The surface that this nanobody covered was a face of β-strands and neighbouring loops on a Klebsiella protein containing a FimD/PapC C-terminal domain. It presented a mixture of aromatic, aliphatic, polar and charged side chains.

Target sequence: MKISYQARQGYPLLITVTGAAHPLPFGTEVHDASGRTVGYVGQGGQIYARVEQVRGVLTVRAGEQSCRLAYVLSNGQAETLEQLSLRCE

Starting nanobody: QVQLVESGGGLVQAGASLRLSCAASGSIYSYPTKRLGWYRQAPGKQRELVAAIFSIVNKANYADSVKGRFTISRDRAKNMVYLQMNSLKPEDTAVYYCNFWGFGGSGSEHSWGQGTQVTVSS

The predicted pose of the binder on its target:
């Protein structure tokens, strides 16, 4: 049973990034389409994030490098970690 | 609002250990997803993320410069976050900041502690 104090449910994500020209730096912010911070780049260049829609776009900016990650959740079960492999575009 | 108070900094010799503590209070549980972590900033350098725990996976992540020497941990019952720093080097000298990012709902919160000085002499 989940105990929640939030008005909205979300989808936590663990994202393996492919196709980046350079490894994404540890600690870099990840933003959603509205510009809100929704995650960060963790160890090994993986992205930890929480989104509120079953599809969307995430953006990571690291100096000159910019990475657009389009996602569609396969399970779409709220508050259940979903692991994705997304191409940096 | 989340408040963070660090303690445990000090002056030590190279090779020594220190344990930093961060007491967290306030609306921590208002965020279903959170990252708790430690940043550091040496004089004249940019603040850098040192270690973090992403709450939903409860997994620690470390900067390459501290892997194998530093361990982040959390005591949820006491709302404490710790950074065990072993095999300290002069380059670890910095102000260490506890950091909270809460995510969820219609917003997010990014909170910082006041910092605690760690000085490692050679």
């Amino acid at each position: 049973m989940k105990i929640s104090y939030q008005a909205r449910q979300g989808y936590p994500l663990l994202i393996t990034v492919t196709g980046a020209a350079h490894p994404l730096p540890f600690g870099t912010e990840v933003h959603d389409a509205s510009g809100r911070t929704v995650g960060y780049v963790g160890q090994g260049g993986q992205i930890y994030a929480r989104v509120e829609q079953v599809r969307g776009v995430l953006t990571v900016r690291a100096g000159e490098q910019s990475c657009r990650l389009a996602y569609v959740l396969s399970n779409g079960q709220a508050e259940t970690l979903e692991q994705l492999s997304l191409r940096c575009e | 609002q989340v408040q963070l108070v660090e303690s445990g900094g000090g002056l030590v010799q190279a090779g020594a250990s220190l344990r930093l503590s961060c007491a967290a209070s306030g609306s921590i549980y208002s965020y279903p997803t959170k990252r708790l972590g430690w940043y550091r900033q040496a004089p004249g350098k940019q603040r850098e993320l040192v270690a973090a725990i992403f709450s939903i996976v409860n997994k620690a992540n470390y900067a390459d410069s501290v892997k194998g020497r530093f361990t982040i941990s959390r005591d949820r019952a006491k709302n404490m976050v710790y950074l065990q720093m072993n095999s300290l080097k002069p380059e670890d000298t910095a102000v260490y900041y506890c950091n909270f990012w809460g995510f969820g709902g219609s917003g997010s919160e990014h909170s910082w502690g006041q910092g605690t000085q760690v000085t490692v002499s050679s």

Residues are numbered sequentially along each chain, not by an antibody scheme. All structures and binding effects were computed rather than measured, and could be mistaken.

The first design made the substitutions Y29->Q in CDR1 and N61->R in CDR2. Y29 had no lasting contact with the target, while N61 lay against target F26, Q43 and Y48, hydrogen bonding to Y48 and the Q43 backbone. In the prediction, this variant looked like a far worse binder than the running best, which was still the starting sequence. It could not be placed reliably on the target. A long arginine may not have fitted where a short amide had, although Y29->Q could also have contributed.

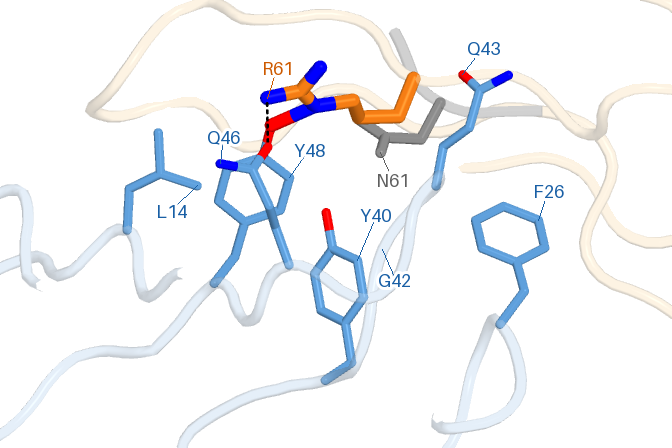
N61->R near target F26, Q43 and Y48, with the old side chain gray, the new one orange and target residues blue. In every panel, a dashed line is a polar contact in that particular model; the text follows the consensus of the predictions, so the two can differ.

The second design combined T33->I and R35->F in CDR1. T33 had hydrogen bonded to target R50, and R35 had rested on target Y40. Predicted affinity fell sharply relative to the running best, and no dependable binding position emerged. Isoleucine could not supply threonine's hydrogen bond, and a rigid phenyl ring may have suited Y40 less well than a flexible chain.

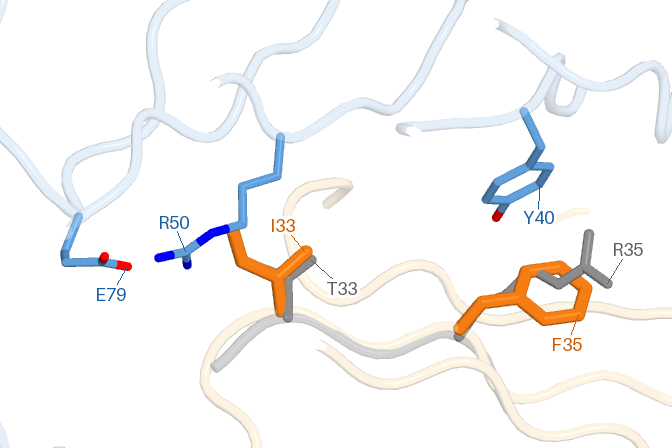
T33->I and R35->F laid onto the earlier pose, with target Y40 and R50.

Next came F54->L and I56->S in CDR2. F54 had nestled among target Y40, Y48 and A49, and I56 had touched target P12. The variant was predicted to bind much less avidly than the running best, and its placement was uncertain. Both substitutions removed nonpolar surface, probably leaving this hydrophobic patch poorly covered.

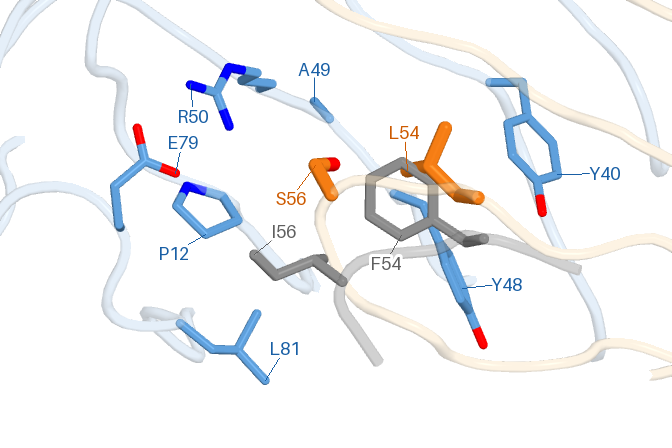
F54->L and I56->S beside target P12, Y40, Y48 and A49.

The fourth design paired F54->A with N61->S, replacing the ring beside target Y40 and the amide bonded to target Q43. When evaluated, it was modelled as binding far more weakly than the running best. Again there was no trustworthy complex. Alanine presumably left a gap, and serine may have been too short to make asparagine's hydrogen bonds.

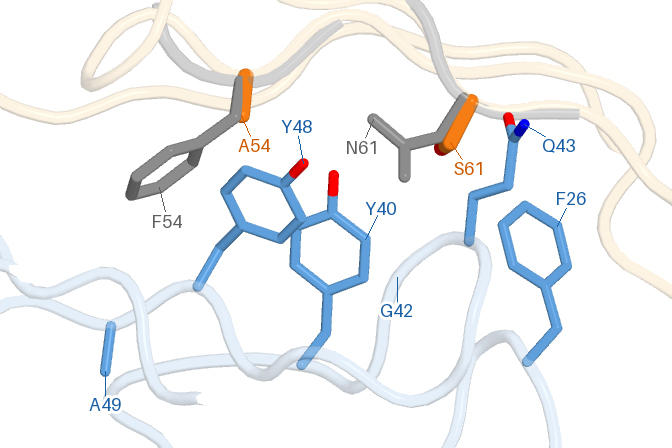
N61->S and F54->A laid onto the earlier pose, with target F26, Y40, Q43 and Y48.

The fifth design introduced A60->G in CDR2 and G105->R in CDR3. A60 had only grazed target Q43, while the G105 backbone had hydrogen bonded to target R36 and E52. Predicted affinity improved, and this became the running best. G60 still grazed Q43. R105 formed a salt bridge with E52, though it also lay against the like-charged target R8. Elsewhere, binder A52 reached target Y40, I56 reached target L81, and the G104 backbone bonded to R36. Either the new charge pair or glycine's backbone freedom could have helped.

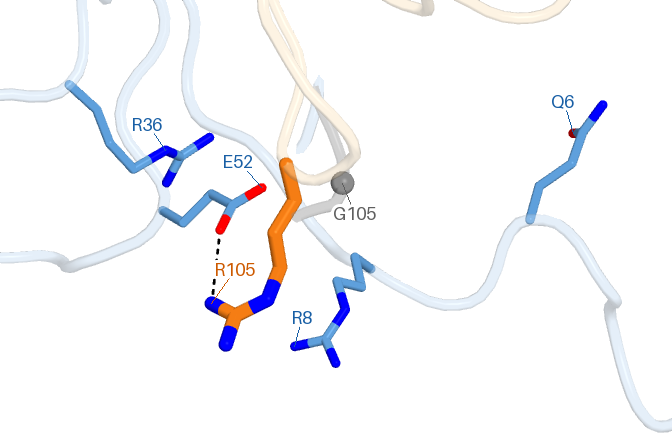
G105->R among target Q6, R8, R36 and E52.

On that background, P32->E and K34->E were made in CDR1. P32 had leaned on target R50, and K34 had no persistent partner. The variant looked, by prediction, like a better binder than the running best, and replaced it. E34 formed a salt bridge with R50, while E32 just brushed target A7. The binder shifted: T33 left R50 and L49 left target Y40, but F54 gained target G42 and W101 gained target V38 and G39. Removing a positive charge near R50 plausibly helped, as might losing the rigid proline.

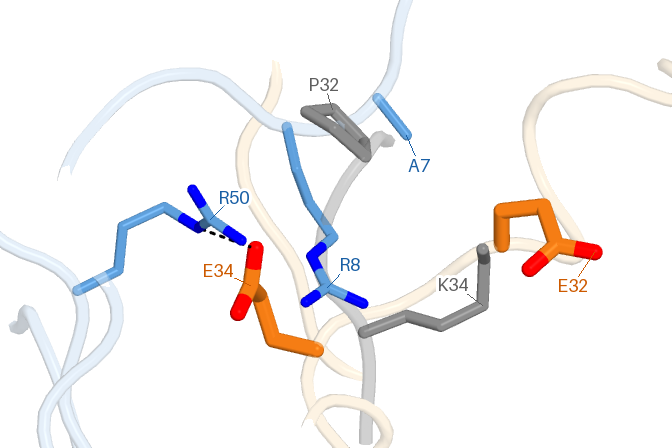
P32->E and K34->E with target A7, R8 and R50, the old binder laid onto the new pose.

The seventh design carried Y29->Q, T33->D and, in CDR3, W101->L. Y29 by now touched target S4 and Y5, T33 had no regular contact, and W101 stretched along target T37, V38, G39 and Y40. Computed affinity fell relative to the running best. The pose moved, Q29 lost contact, and L101 scarcely reached Y40. D33 made a salt bridge with target R50, but E34 lost its own. One charge pair had merely replaced another, which probably could not offset the loss of two aromatic side chains.

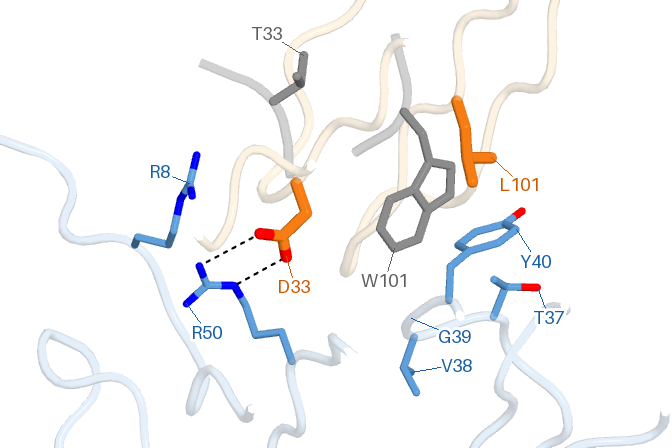
W101->L and T33->D with target T37 to Y40 and R50.

The eighth design combined S55->L and G60->A in CDR2 with S108->N in CDR3. S55 had been clear of the target, while G60 and S108 had lightly touched target Q43 and T37, respectively. It was expected to bind less avidly than the running best. L55 and N108 found no partner, and A60 still skimmed Q43. Binder Y31 gained target Q6, but I56 lost target L81 and H110 lost a hydrogen bond to target Y40. These distant changes suggested an indirect effect on the loops.

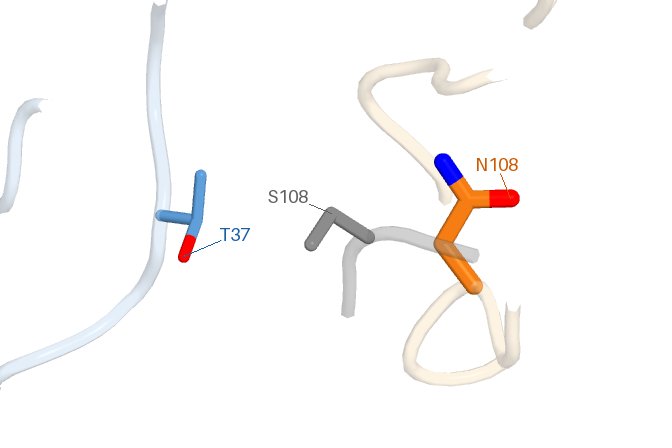
S108->N and target T37.

The ninth design made E34->Q and R105->L. E34 had held the salt bridge to target R50, and R105, since the shift in pose, had rested on target Y5. It was modelled as binding about as strongly as the running best, which was kept. Q34 hardly touched R50, L105 stayed on Y5, and binder Y31 gained target R8. Unless the changes offset one another, neither charge was essential, so the sixth design may have owed more to losing lysine or proline than to gaining a salt bridge.

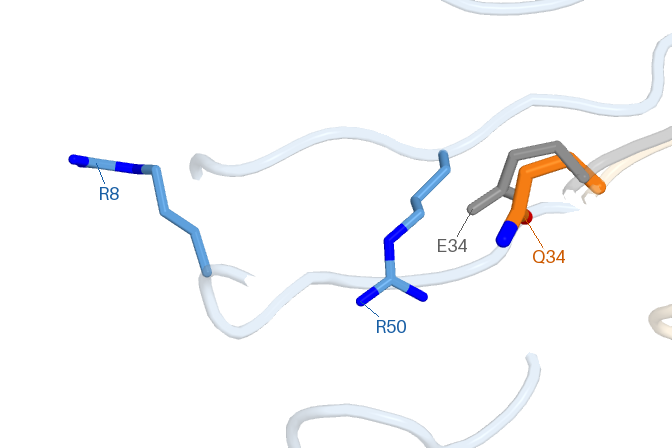
E34->Q near target R8 and R50.

The tenth design brought together R35->D, F54->M and W101->K. All three old residues had touched target Y40, with F54 also meeting target G42 and Y48, and W101 covering target T37 to G39. Predicted affinity was greatly diminished versus the running best. D35 and K101 made no lasting contacts, and M54 kept only Y48. The binder moved, losing the E34 salt bridge and the H110 hydrogen bond, and bringing R105 near the positive target R8. Stripping so much packing from around Y40 was the likely cause.

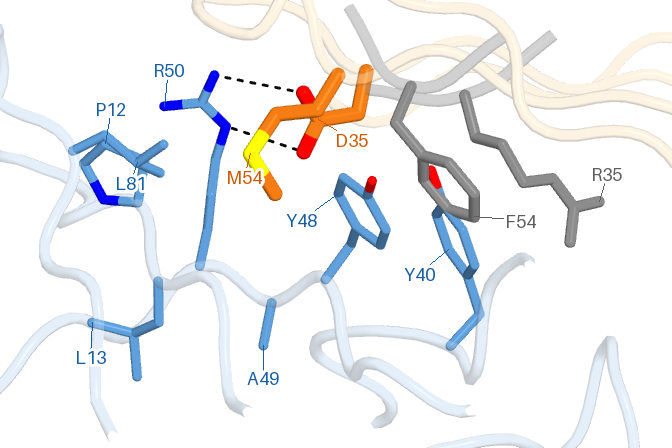
F54->M and R35->D with target Y40, Y48, A49 and R50.

The eleventh design paired G60->N, at the fringe of target Q43, with R105->L, where arginine had lain on target Y5. The model made this variant look like a worse binder than the running best. Both contacts persisted, so they did not explain the result. Since R105->L had appeared in the ninth design without a net predicted cost, suspicion fell on position 60, where the backbone may have preferred glycine.

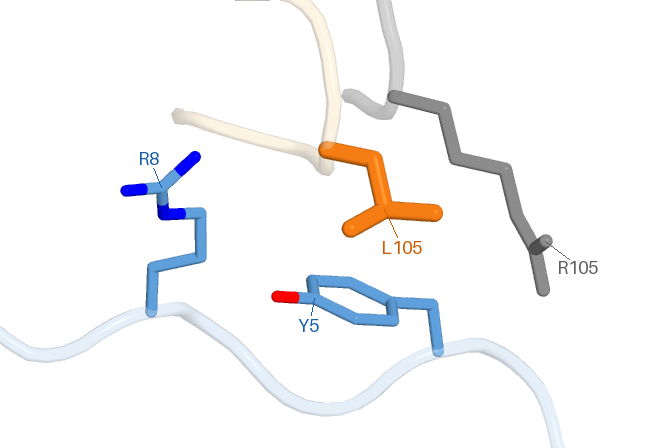
R105->L near target Y5 and R8.

The twelfth design made S55->A, at a position away from the target, and R105->G, removing the side chain that touched target Y5. Predicted affinity stayed about level, and the running best was unchanged. Neither new residue held a contact. Arginine 105 therefore seemed dispensable in this pose, whatever it had contributed earlier.

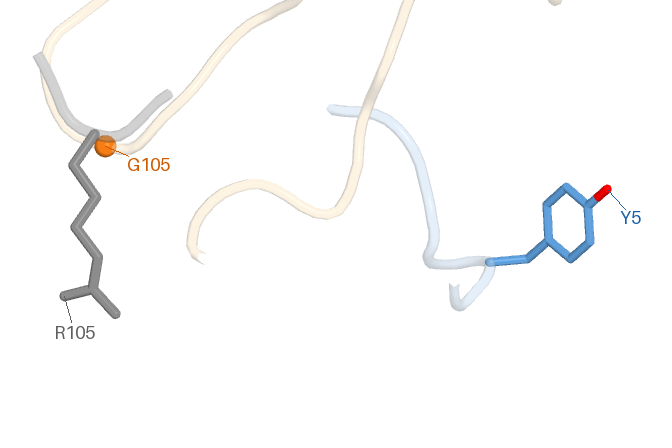
R105->G and target Y5.

The thirteenth design carried S55->Y, N61->P and S108->N. S55 had no partner, S108 had brushed target T37, and N61 had lain against target F26 and Q43, bonding to the Q43 backbone. The variant was predicted to bind far less avidly than the running best, and no credible pose was found. Proline cannot donate a hydrogen bond and restricts the backbone. Every design that replaced N61 had fared similarly, although always with other substitutions present.

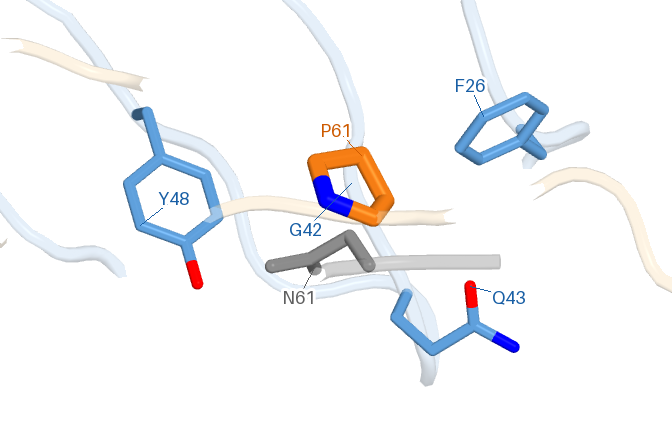
N61->P beside target F26, G42, Q43 and Y48.

The fourteenth design combined Y31->I and R35->M in CDR1 with V57->T in CDR2. Y31 had no stable contact, R35 had lain on target Y40, and V57 on target Y48. This binder was computed to bind more strongly than the running best and took its place. I31 remained free, M35 kept Y40 and T57 kept Y48, so the contacts offered no clear explanation. Methionine may have preserved arginine's flexible reach without the cost of burying a charge, but its effect was not isolated.

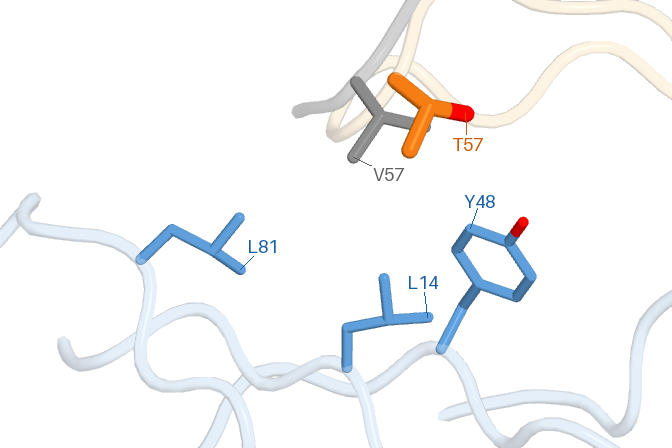
V57->T near target L14, Y48 and L81.

The fifteenth design made G102->L and G104->Q in CDR3, where both glycines had been in marginal contact with target Y5. Predicted affinity was diminished versus the new running best. Neither added side chain engaged the target, although binder F103 gained target E52. The glycines may have allowed a loop shape that larger residues disfavored.

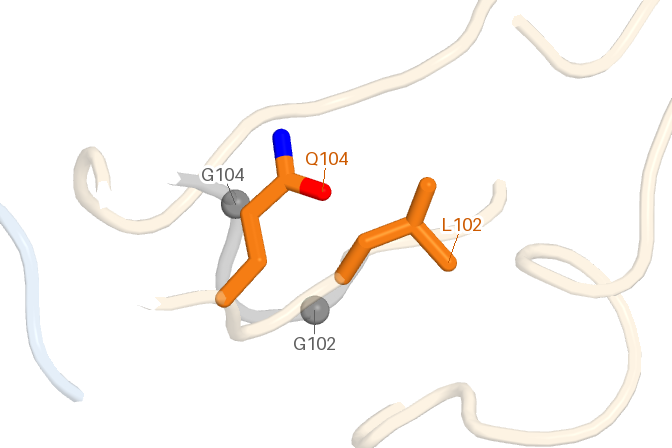
G104->Q and G102->L, with the old binder laid onto the new pose and no target residue close enough to draw.

The sixteenth design paired T57->I with F103->N. T57 had touched target Y48. F103 had lain against target V38 and R50, with a hydrogen bond between its backbone and that of target Q6. In the prediction, the variant looked like a worse binder than the running best. I57 kept Y48, but the pose shifted. N103 bonded to target R36 and the T37 backbone, and the G104 backbone also bonded to R36, while S108 lost its bond to the T37 backbone. The new polar contacts apparently did not replace the ring's packing, though I57 may have shared in the cost.

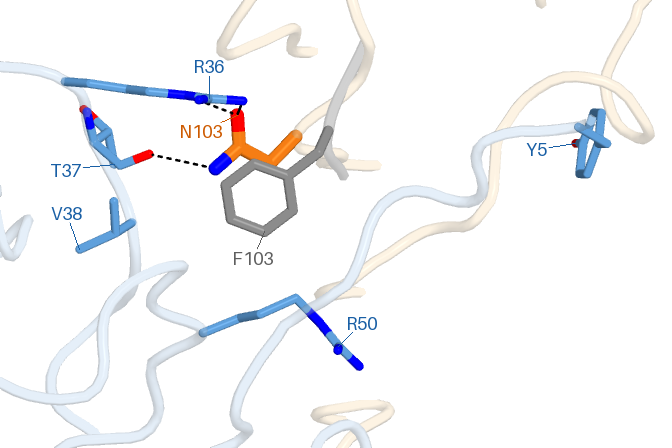
F103->N among target Y5, R36, T37, V38 and R50.

The overall best was the fourteenth design, predicted to bind far better than the start, with a confidently modelled interface. It carried Y31->I, P32->E, K34->E, R35->M, V57->T, A60->G and G105->R.

Final nanobody: QVQLVESGGGLVQAGASLRLSCAASGSIYSIETEMLGWYRQAPGKQRELVAAIFSITNKGNYADSVKGRFTISRDRAKNMVYLQMNSLKPEDTAVYYCNFWGFGRSGSEHSWGQGTQVTVSS

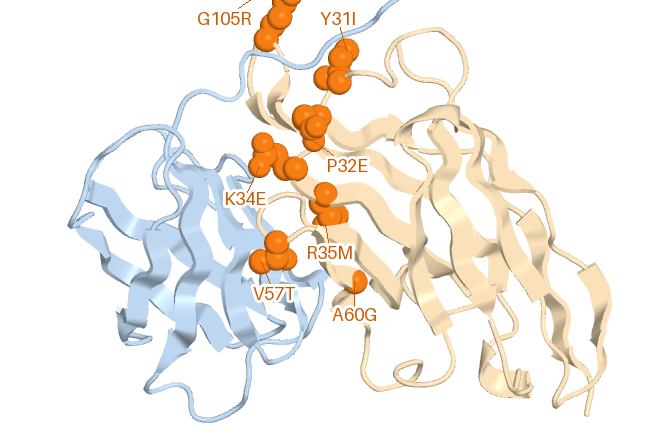
The final complex, with the target pale blue, the binder pale orange and side chains that differ from the start as orange spheres.

Taken together, the predictions favored broad, largely nonpolar cover around target Y40 and Y48. The binder supplied this with aromatic F54 and W101, a flexible, uncharged M35, and I56 reaching toward target P12 and L81, while F103 covered target V38 and R50. Beside target F26 and Q43, the predictions favored the short amide of N61, with its hydrogen bond to the target backbone. Near target R50, an acidic or neutral polar residue at binder position 34 appeared suitable. Glycine seemed preferable at 60, and at 102 and 104 taken together, whereas 105 accepted arginine, leucine or glycine.

Because substitutions always came in groups, these assignments remained inferences. What the predictions disfavored was replacing N61, exchanging the interface aromatics for smaller or polar residues, and crowding the loop glycines, even when a new salt bridge or hydrogen bond appeared in return.